Fitting a minibinder to a bacterial DUF4886 protein

One lysine stands out at this site. Set in a strand of the target, a bacterial DUF4886 domain-containing protein, it offers a backbone to pair with, a hydrocarbon stem to lean on and a charged tip, and the starting 88-residue minibinder uses them all. Every structure and every change in binding described here comes from calculation, not experiment.

Target: MYYNDSLHNHVKRLVSDLNPELGKTLKYKSATIGGSNLSHHNLDSHLEPGKLGIQEPFELVILQGGSSDALSSERRALFQAKAVEFDQKIRAKGGETALYMIHAYVKPHKRYDPEMIRKVEKLYVETAKDINALLIPVGLAFERAYAERPDIQLHKIFDGTHPSLLGTYLAACVVYASVYQQSPVGSDYDYFGKINKKDAAFLQNIAIQTVRELKQRTL

Starting binder: QPIQIQLLREEPNERIYQQQARDPFDGRLRRYVLRIEDDDDDERARRRAPRRPDRPDPFPSPDADPDEADVFIIFIRREDGGRLRRRQ

Modelled complex:
């Protein structure tokens, strides 16, 4: 899914296009485990000086839970417990925590449920409030994009859970808008011509609309 | 916590490991693939762009839950002494 075209690269390319001087100063690292949840990550190891190639502590650490974490009480409890634990470790190193709100399943996933996004939103909003973390509303952006363009392909067609390139681009726009508090609208970054300009502009607008709406609701 | 970690592949900006970790719900020891990545530089990014972004993962987790997508942690810092975000 994220082979060589990982989310953090798309975010950095957006920054480099829209704010080149900031982009030159940024370092991103990512740790990805397929088919998993946060409990499978050894965050202490990830945060050890030099382990990821940087001696200095990270300023922001973005956590994404498992796709089904909102769908049972035991999974919700595990996500909440790990978010609290990881936030404490991140703050102990001087960093801040962000929570990446995952997108819901779509057809043809066997667990498709049109109400799933409500459960995901509730879990992430409450957890972000409990630990005072930045909330990155990617799942809400997916819902908004589908509501406006029902035929847009934001998930891979074969499983209804993994994002497509357009889904990853939307996610990157939402991360950019949330983390850097600036609009991605007007960026020329289009994954080197693989994303048509109208789709890129649409997703940029969806991202900033979603982030601004969330900010208004949580005031 | 992973119990056993084995390096599968190393590139200048990517390391891929297989690890064993217990499933928190059933306690079974399972094998997962951990991918550690740096950000791409511009030249590497242009070279990689022609590839299909929807290609199957060449290093899937052997015991992955088929209902779960990837789970990631992204780490960000500025190297110039400035702050990424203003403090509250």
């Amino acid at each position: 899914m994220y082979y060589n075209d990982s989310l953090h690269n798309h975010v950095k390319r957006l920054v480099s296009d829209l704010n080149p001087e900031l982009g030159k100063t940024l370092k991103y690292k990512s740790a990805t485990i397929g088919g998993s949840n946060l409990s499978h990550h050894n965050l202490d190891s990830h945060l050890e000086p030099g382990k990821l190639g940087i001696q200095e502590p990270f300023e922001l650490v973005i956590l994404q839970g498992g796709s089904s974490d909102a769908l049972s009480s035991e999974r919700r409890a595990l996500f909440q417990a790990k978010a609290v634990e990881f936030d404490q470790k991140i703050r102990a190193k001087g960093g801040e925590t962000a929570l990446y709100m995952i997108h819901a399943y779509v057809k043809p996933h066997k667990r498709y449920d049109p109400e799933m996004i409500r459960k995901v939103e509730k879990l992430y909003v409450e957890t972000a409030k409990d630990i005072n973390a930045l909330l990155i509303p990617v799942g809400l952006a997916f819902e908004r994009a589908y509501a406006e363009r029902p035929d847009i392909q934001l998930h891979k067609i074969f499983d209804g859970t993994h994002p497509s390139l357009l889904g990853t681009y939307l996610a990157a726009c939402v991360v950019y808008a949330s983390v850097y508090q600036q609009s991605p609208v007007g960026s020329d970054y289009d994954y080197f011509g693989k994303i048509n300009k109208k789709d890129a502009a649409f997703l940029q607008n969806i991202a900033i609309q979603t982030v601004r709406e969330l900010k208004q609701r949580t005031l | 916590q992973p119990i056993q970690i084995q390096l599968l592949r190393e590139e200048p900006n990517e390391r891929i490991y297989q690890q064993q970790a217990r499933d928190p719900f059933d306690g079974r020891l399972r094998r997962y693939v951990l991918r550690i990545e740096d950000d791409d530089d511009d030249e590497r990014a242009r070279r990689r762009a022609p590839r299909r972004p929807d290609r199957p993962d060449p290093f899937p987790s052997p015991d992955a839950d088929p209902d779960e997508a990837d789970v990631f942690i992204i780490f960000i810092r500025r190297e110039d002494g400035g702050r990424l975000r203003r403090r509250q």

That lysine is the target's K29. The binder's fourth strand, residues 70 to 78, runs between the target strands carrying K29 and I62 and hydrogen-bonds to both. Its third strand pairs with target S30 and T32, followed by an acidic loop facing target K12, R13 and K29. All mutations are in the binder, and each step is compared with the working design, initially the starting sequence.

The first step, P2L/A69D/E79D/R87S, leaves predicted affinity about level. All are loop positions. D69 keeps alanine's backbone bonds to target G35 and S67 and adds a hydrogen bond to Y3, while L2 nearly loses target N42. The gain and loss may offset each other, and nothing is kept.

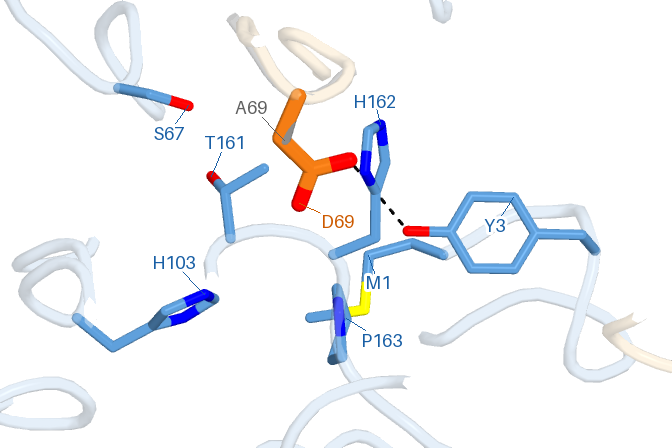
A69D near target Y3, S67 and H162, with the old side chain gray, the new one orange and target residues blue. Dashes in these pictures mark polar contacts in a single prediction; the discussion ignores those that don't recur across predictions.

For R15M/E37Q/E79M, the predicted effect is neutral. In the third strand, Q37 retains glutamate's hydrogen bond to target S6 and adds one to S30, so an amide seems to serve as well as an acid. M79 still pairs with the backbone of target T25, and M15, in the second strand, lies clear of the target. The working design stays.

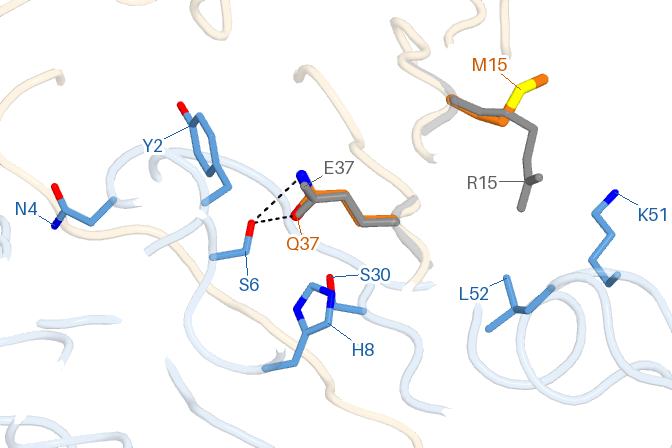
E37Q and R15M with target S6, H8, S30, K51 and L52.

F25L/I36V/D38S makes no clear difference to predicted binding. The smaller loop residue L25 gives up target R75, and V36 in the third strand loses target A31 but holds L52. S38 replaces the salt bridge to target K29 with a hydrogen bond, apparently an adequate substitute. These mutations are dropped.

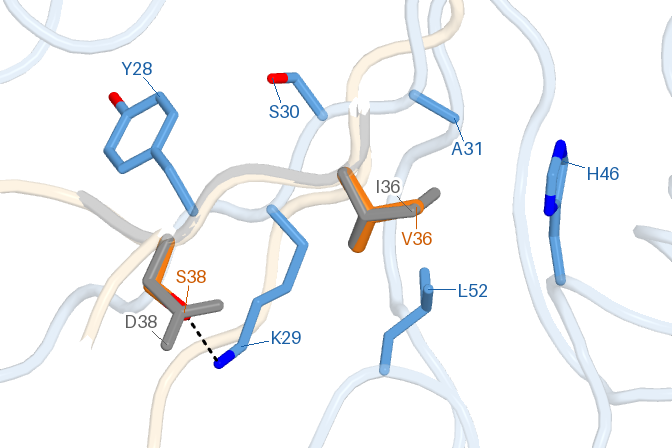
D38S and I36V beside target K29, A31 and L52.

With I3V/F25E/D57S/A64G, modelled affinity again holds steady. Binder F25 lay against target E74, R75 and L78, whereas glutamate forfeits that fit and brings a like charge near E74. The patch may contribute little, or a new contact between loop residue S57 and target Y2 may compensate. Positions 3 and 64 hardly meet the target. The set is not adopted.

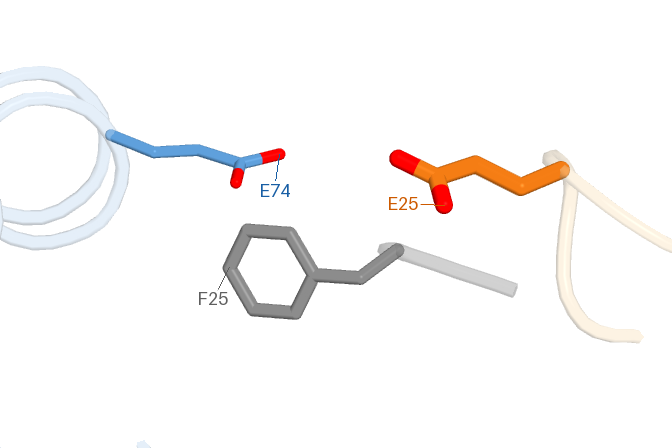
F25E near target E74, with the old binder laid onto the new pose.

E14D/D23R/D39A/P58V is predicted to diminish binding. In the acidic loop, D39 formed a salt bridge with target K12 and hydrogen-bonded to the backbone of Y28; alanine retains only the main-chain pairing with Y28. That loss is a plausible cause, although V58 also leaves target Y3 and R23 now grazes target H40. Position 14 makes no contact. The starting sequence remains the working design.

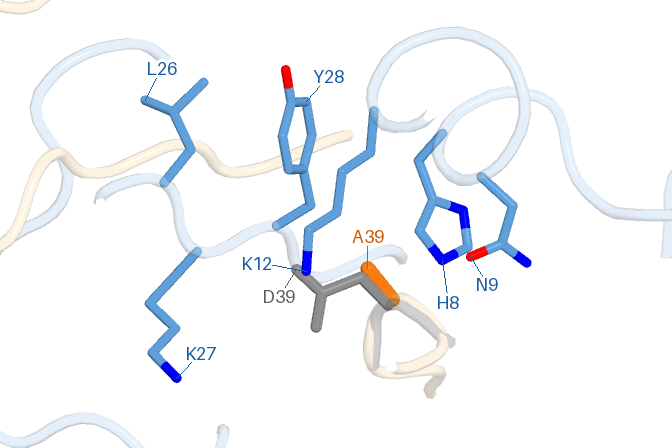
D39A facing target K12 and Y28.

Predicted affinity scarcely moves with Q1N/A69M/R77L. M69 reaches into a cluster including target Y3, I102 and H162, but loses the backbone bond to G35. In the fourth strand, L77 exchanges a hydrogen bond to target P57 for nonpolar contact with K27 and I54, while N1 is free of the target. The added contact brings no net benefit, and the mutations are set aside.

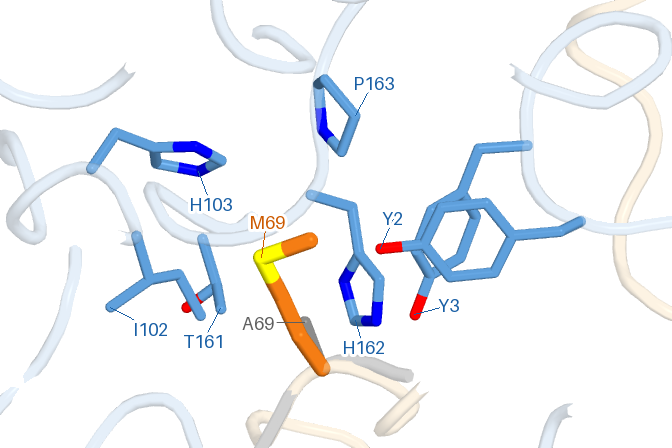
A69M among target Y3, I102, T161 and H162.

After A21I/D39E/A69G/L84I, predicted affinity rises. I21, in the second strand, rests on target H40, which alanine only brushed. The longer E39 keeps the K12 salt bridge and reaches target K27, though it loses main-chain pairing with Y28. G69 preserves alanine's backbone bonds, and loop residue I84 trades target L60 for L26. Closer nonpolar fit may help, but no mutation can be credited alone. All four enter the working design.

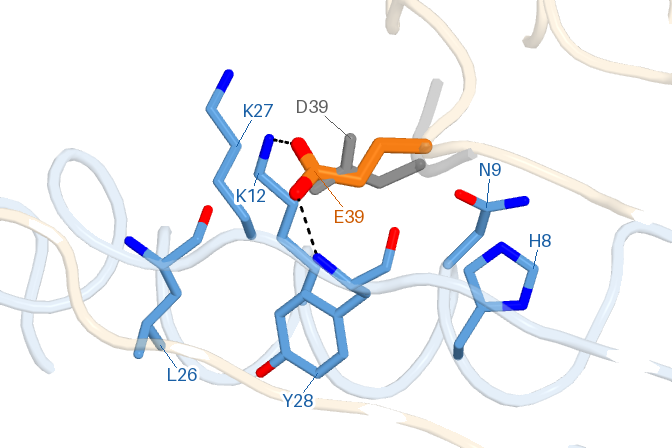
D39E beside target K12, K27 and Y28.

Q18L/P50E/E79D is neither more nor less likely to bind, by the model. E50, in the binder's helix, forms a salt bridge with target K194, which proline scarcely reached. The shorter D79 loses target K27, and position 18 stays out of contact. None is carried forward.

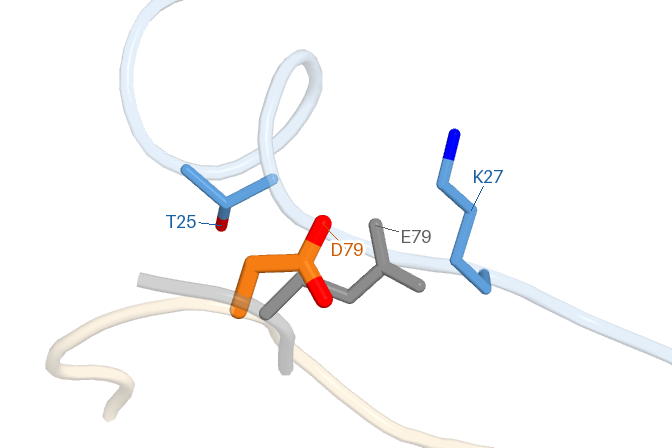
E79D alongside target T25 and K27.

The predicted effect of D67A/D70Y/R87Y is negligible. At the start of the fourth strand, Y70 spreads over target Y2 and Y3 but gives up aspartate's hydrogen bond to H162. Loop residue A67 loses a salt bridge to target K110, and Y87 only skims the surface. Aromatic contact perhaps just repays the lost polar bonds, and the working design is unchanged.

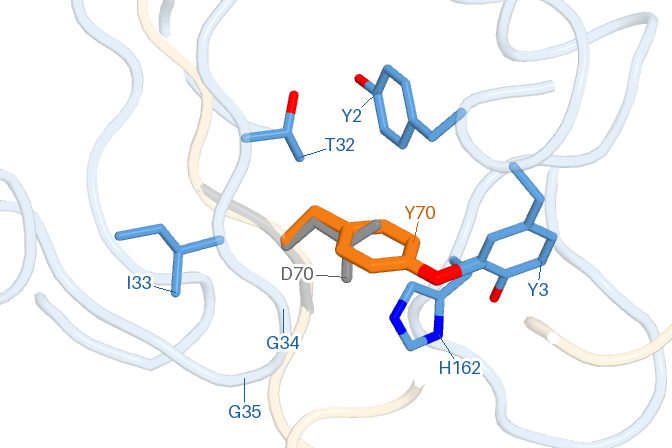
D70Y with target Y2, Y3, T32 and H162.

R44Q/P50E/R52D is predicted to boost binding. E50 again bridges to target K194, while position 44 in the helix and 52 in the following loop have no lasting contact before or after. Since P50E also appeared in a neutral step, the bridge is an incomplete explanation. Removing arginines and adding acids may suit a region bearing target R13, K156 and K194, and binder D40 also gains a hydrogen bond to target N9. The three mutations join the working design.

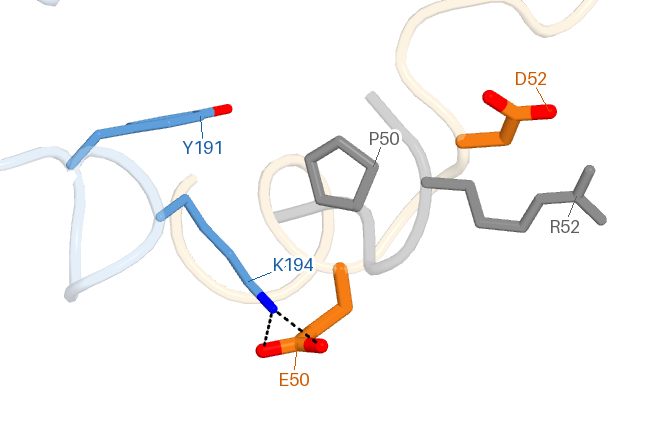
P50E and R52D near target Y191 and K194.

F25D/R77H/I84M/R85S produces no appreciable shift in predicted affinity. H77 maintains the strand pairing with target K27 and adds a hydrogen bond to E59. D25 largely leaves its patch, M84 loses target L60 and Y180, and S85 loses the salt bridge to target E96. These loop contacts seem dispensable, although the mutations are not retained.

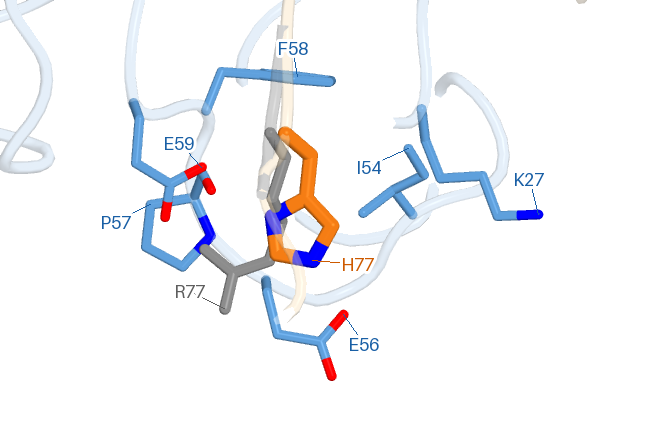
R77H among target K27, I54, E56, F58 and E59.

Modelled binding stays much the same with G69F/D70E/F75Y. Y75, in the fourth strand, occupies phenylalanine's pocket of target L43, L47, F58 and V61, and its hydroxyl finds H46. F69 swaps glycine's backbone bonds for contact with target I102 and H162, while E70 extends to target M1. There appears to be room for larger side chains but no net reward, so the working design stands.

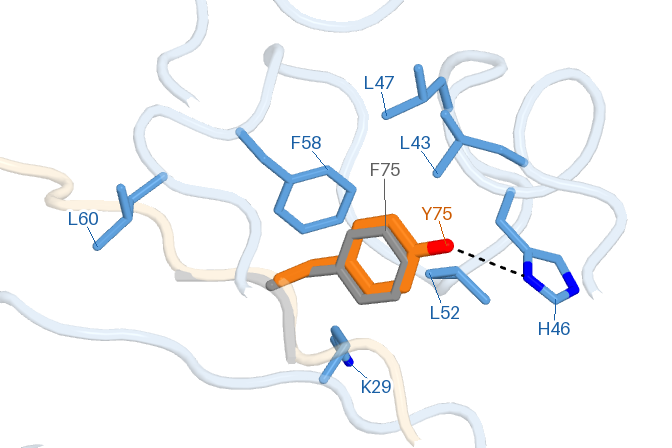
F75Y surrounded by target L43, H46, L47 and F58.

D38Q/E39N/F72Q/I76F also leaves predicted affinity essentially unchanged. In the fourth strand, Q72 abandons contact with target L7 and Y100 for hydrogen bonds to S30 and T32, and F76 adds contact with target L26. Q38 hydrogen-bonds to target K29 in place of a salt bridge. N39 still touches target K12 and bonds to Y28, suggesting that this position needs polar reach more than charge. The set is discarded.

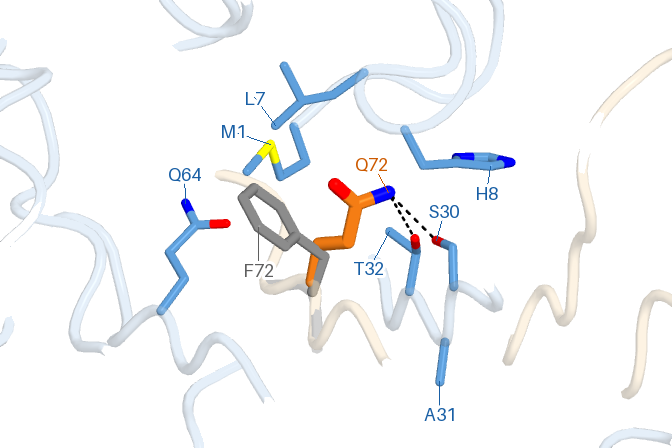
F72Q with target L7, S30, T32 and Q64.

For I16V/V33T/G69A, the model shows no real change in binding. Strand positions 16 and 33 make little or no contact either way. Restoring A69 preserves the backbone bonds to target G35 and S67 and adds a touch on H162, so glycine is unlikely to explain the earlier gain by itself. The working design keeps G69 and takes none of these mutations.

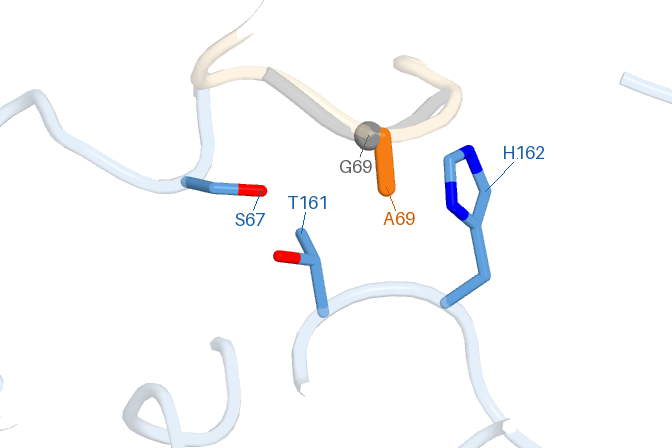
G69A near target S67, T161 and H162.

With Y32R/D42Y/A45K, predicted affinity falls. In the third strand, R32 keeps tyrosine's hydrogen bond to target H40 but loses S36. In the helix, Y42 forfeits the salt bridge to target R13 and contact with F192, while K45 puts a positive charge against R13. Poorer charge matching is a reasonable inference, though the mutations cannot be separated. They are rejected.

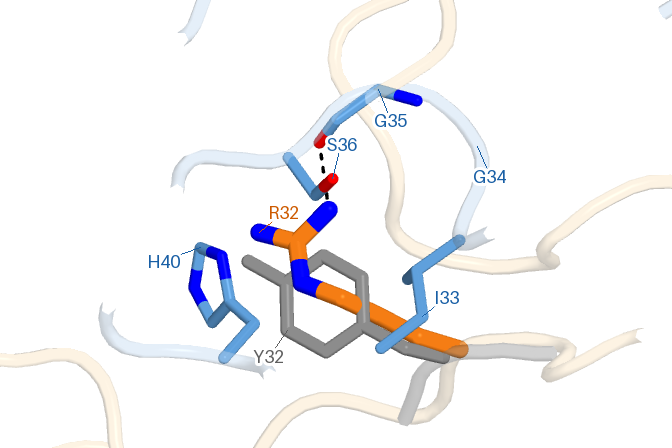
Y32R beside target I33, G35, S36 and H40.

The best design overall carries A21I/D39E/R44Q/P50E/R52D/A69G/L84I. It is predicted to bind more strongly than the starting sequence, and its interface is modelled with confidence.

Final binder: QPIQIQLLREEPNERIYQQQIRDPFDGRLRRYVLRIEDEDDDEQARRRAERDPDRPDPFPSPDADPDEGDVFIIFIRREDGGRIRRRQ

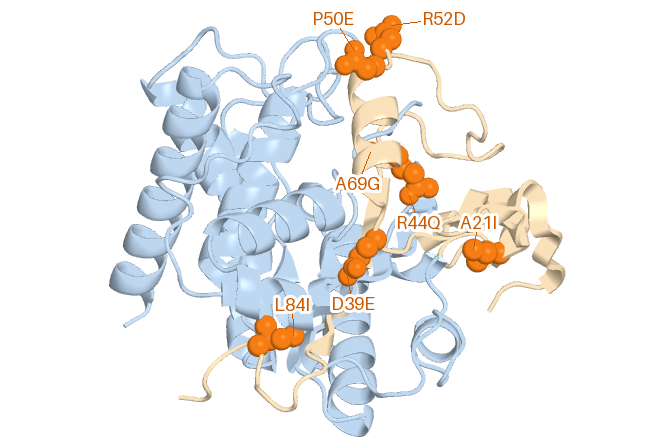
The final complex, with the target pale blue, the binder pale orange and side chains that differ from the start as orange spheres.

The predictions favor a binder strand paired with target K27 to I33 on one side and E59 to Q64 on the other. Hydrophobic V71, I73, I74 and I76 line this strand, though the first three were never varied. Position 75 fills its pocket with phenylalanine or tyrosine, while 72 and 77 accept varied chemistry. Isoleucine at binder 21 and tyrosine at 32 suit target H40.

Around this core, the model favors polar side chains at binder 38 and 39 for target K29, K12 and Y28, and acids at 42 and 50 for target R13 and K194. Extra bulk at 69 and 70 shows no predicted advantage. The changes to avoid, each seen only alongside others, are trimming 39 to alanine, replacing Y32 with arginine, and removing the acid or adding positive charge beside target R13.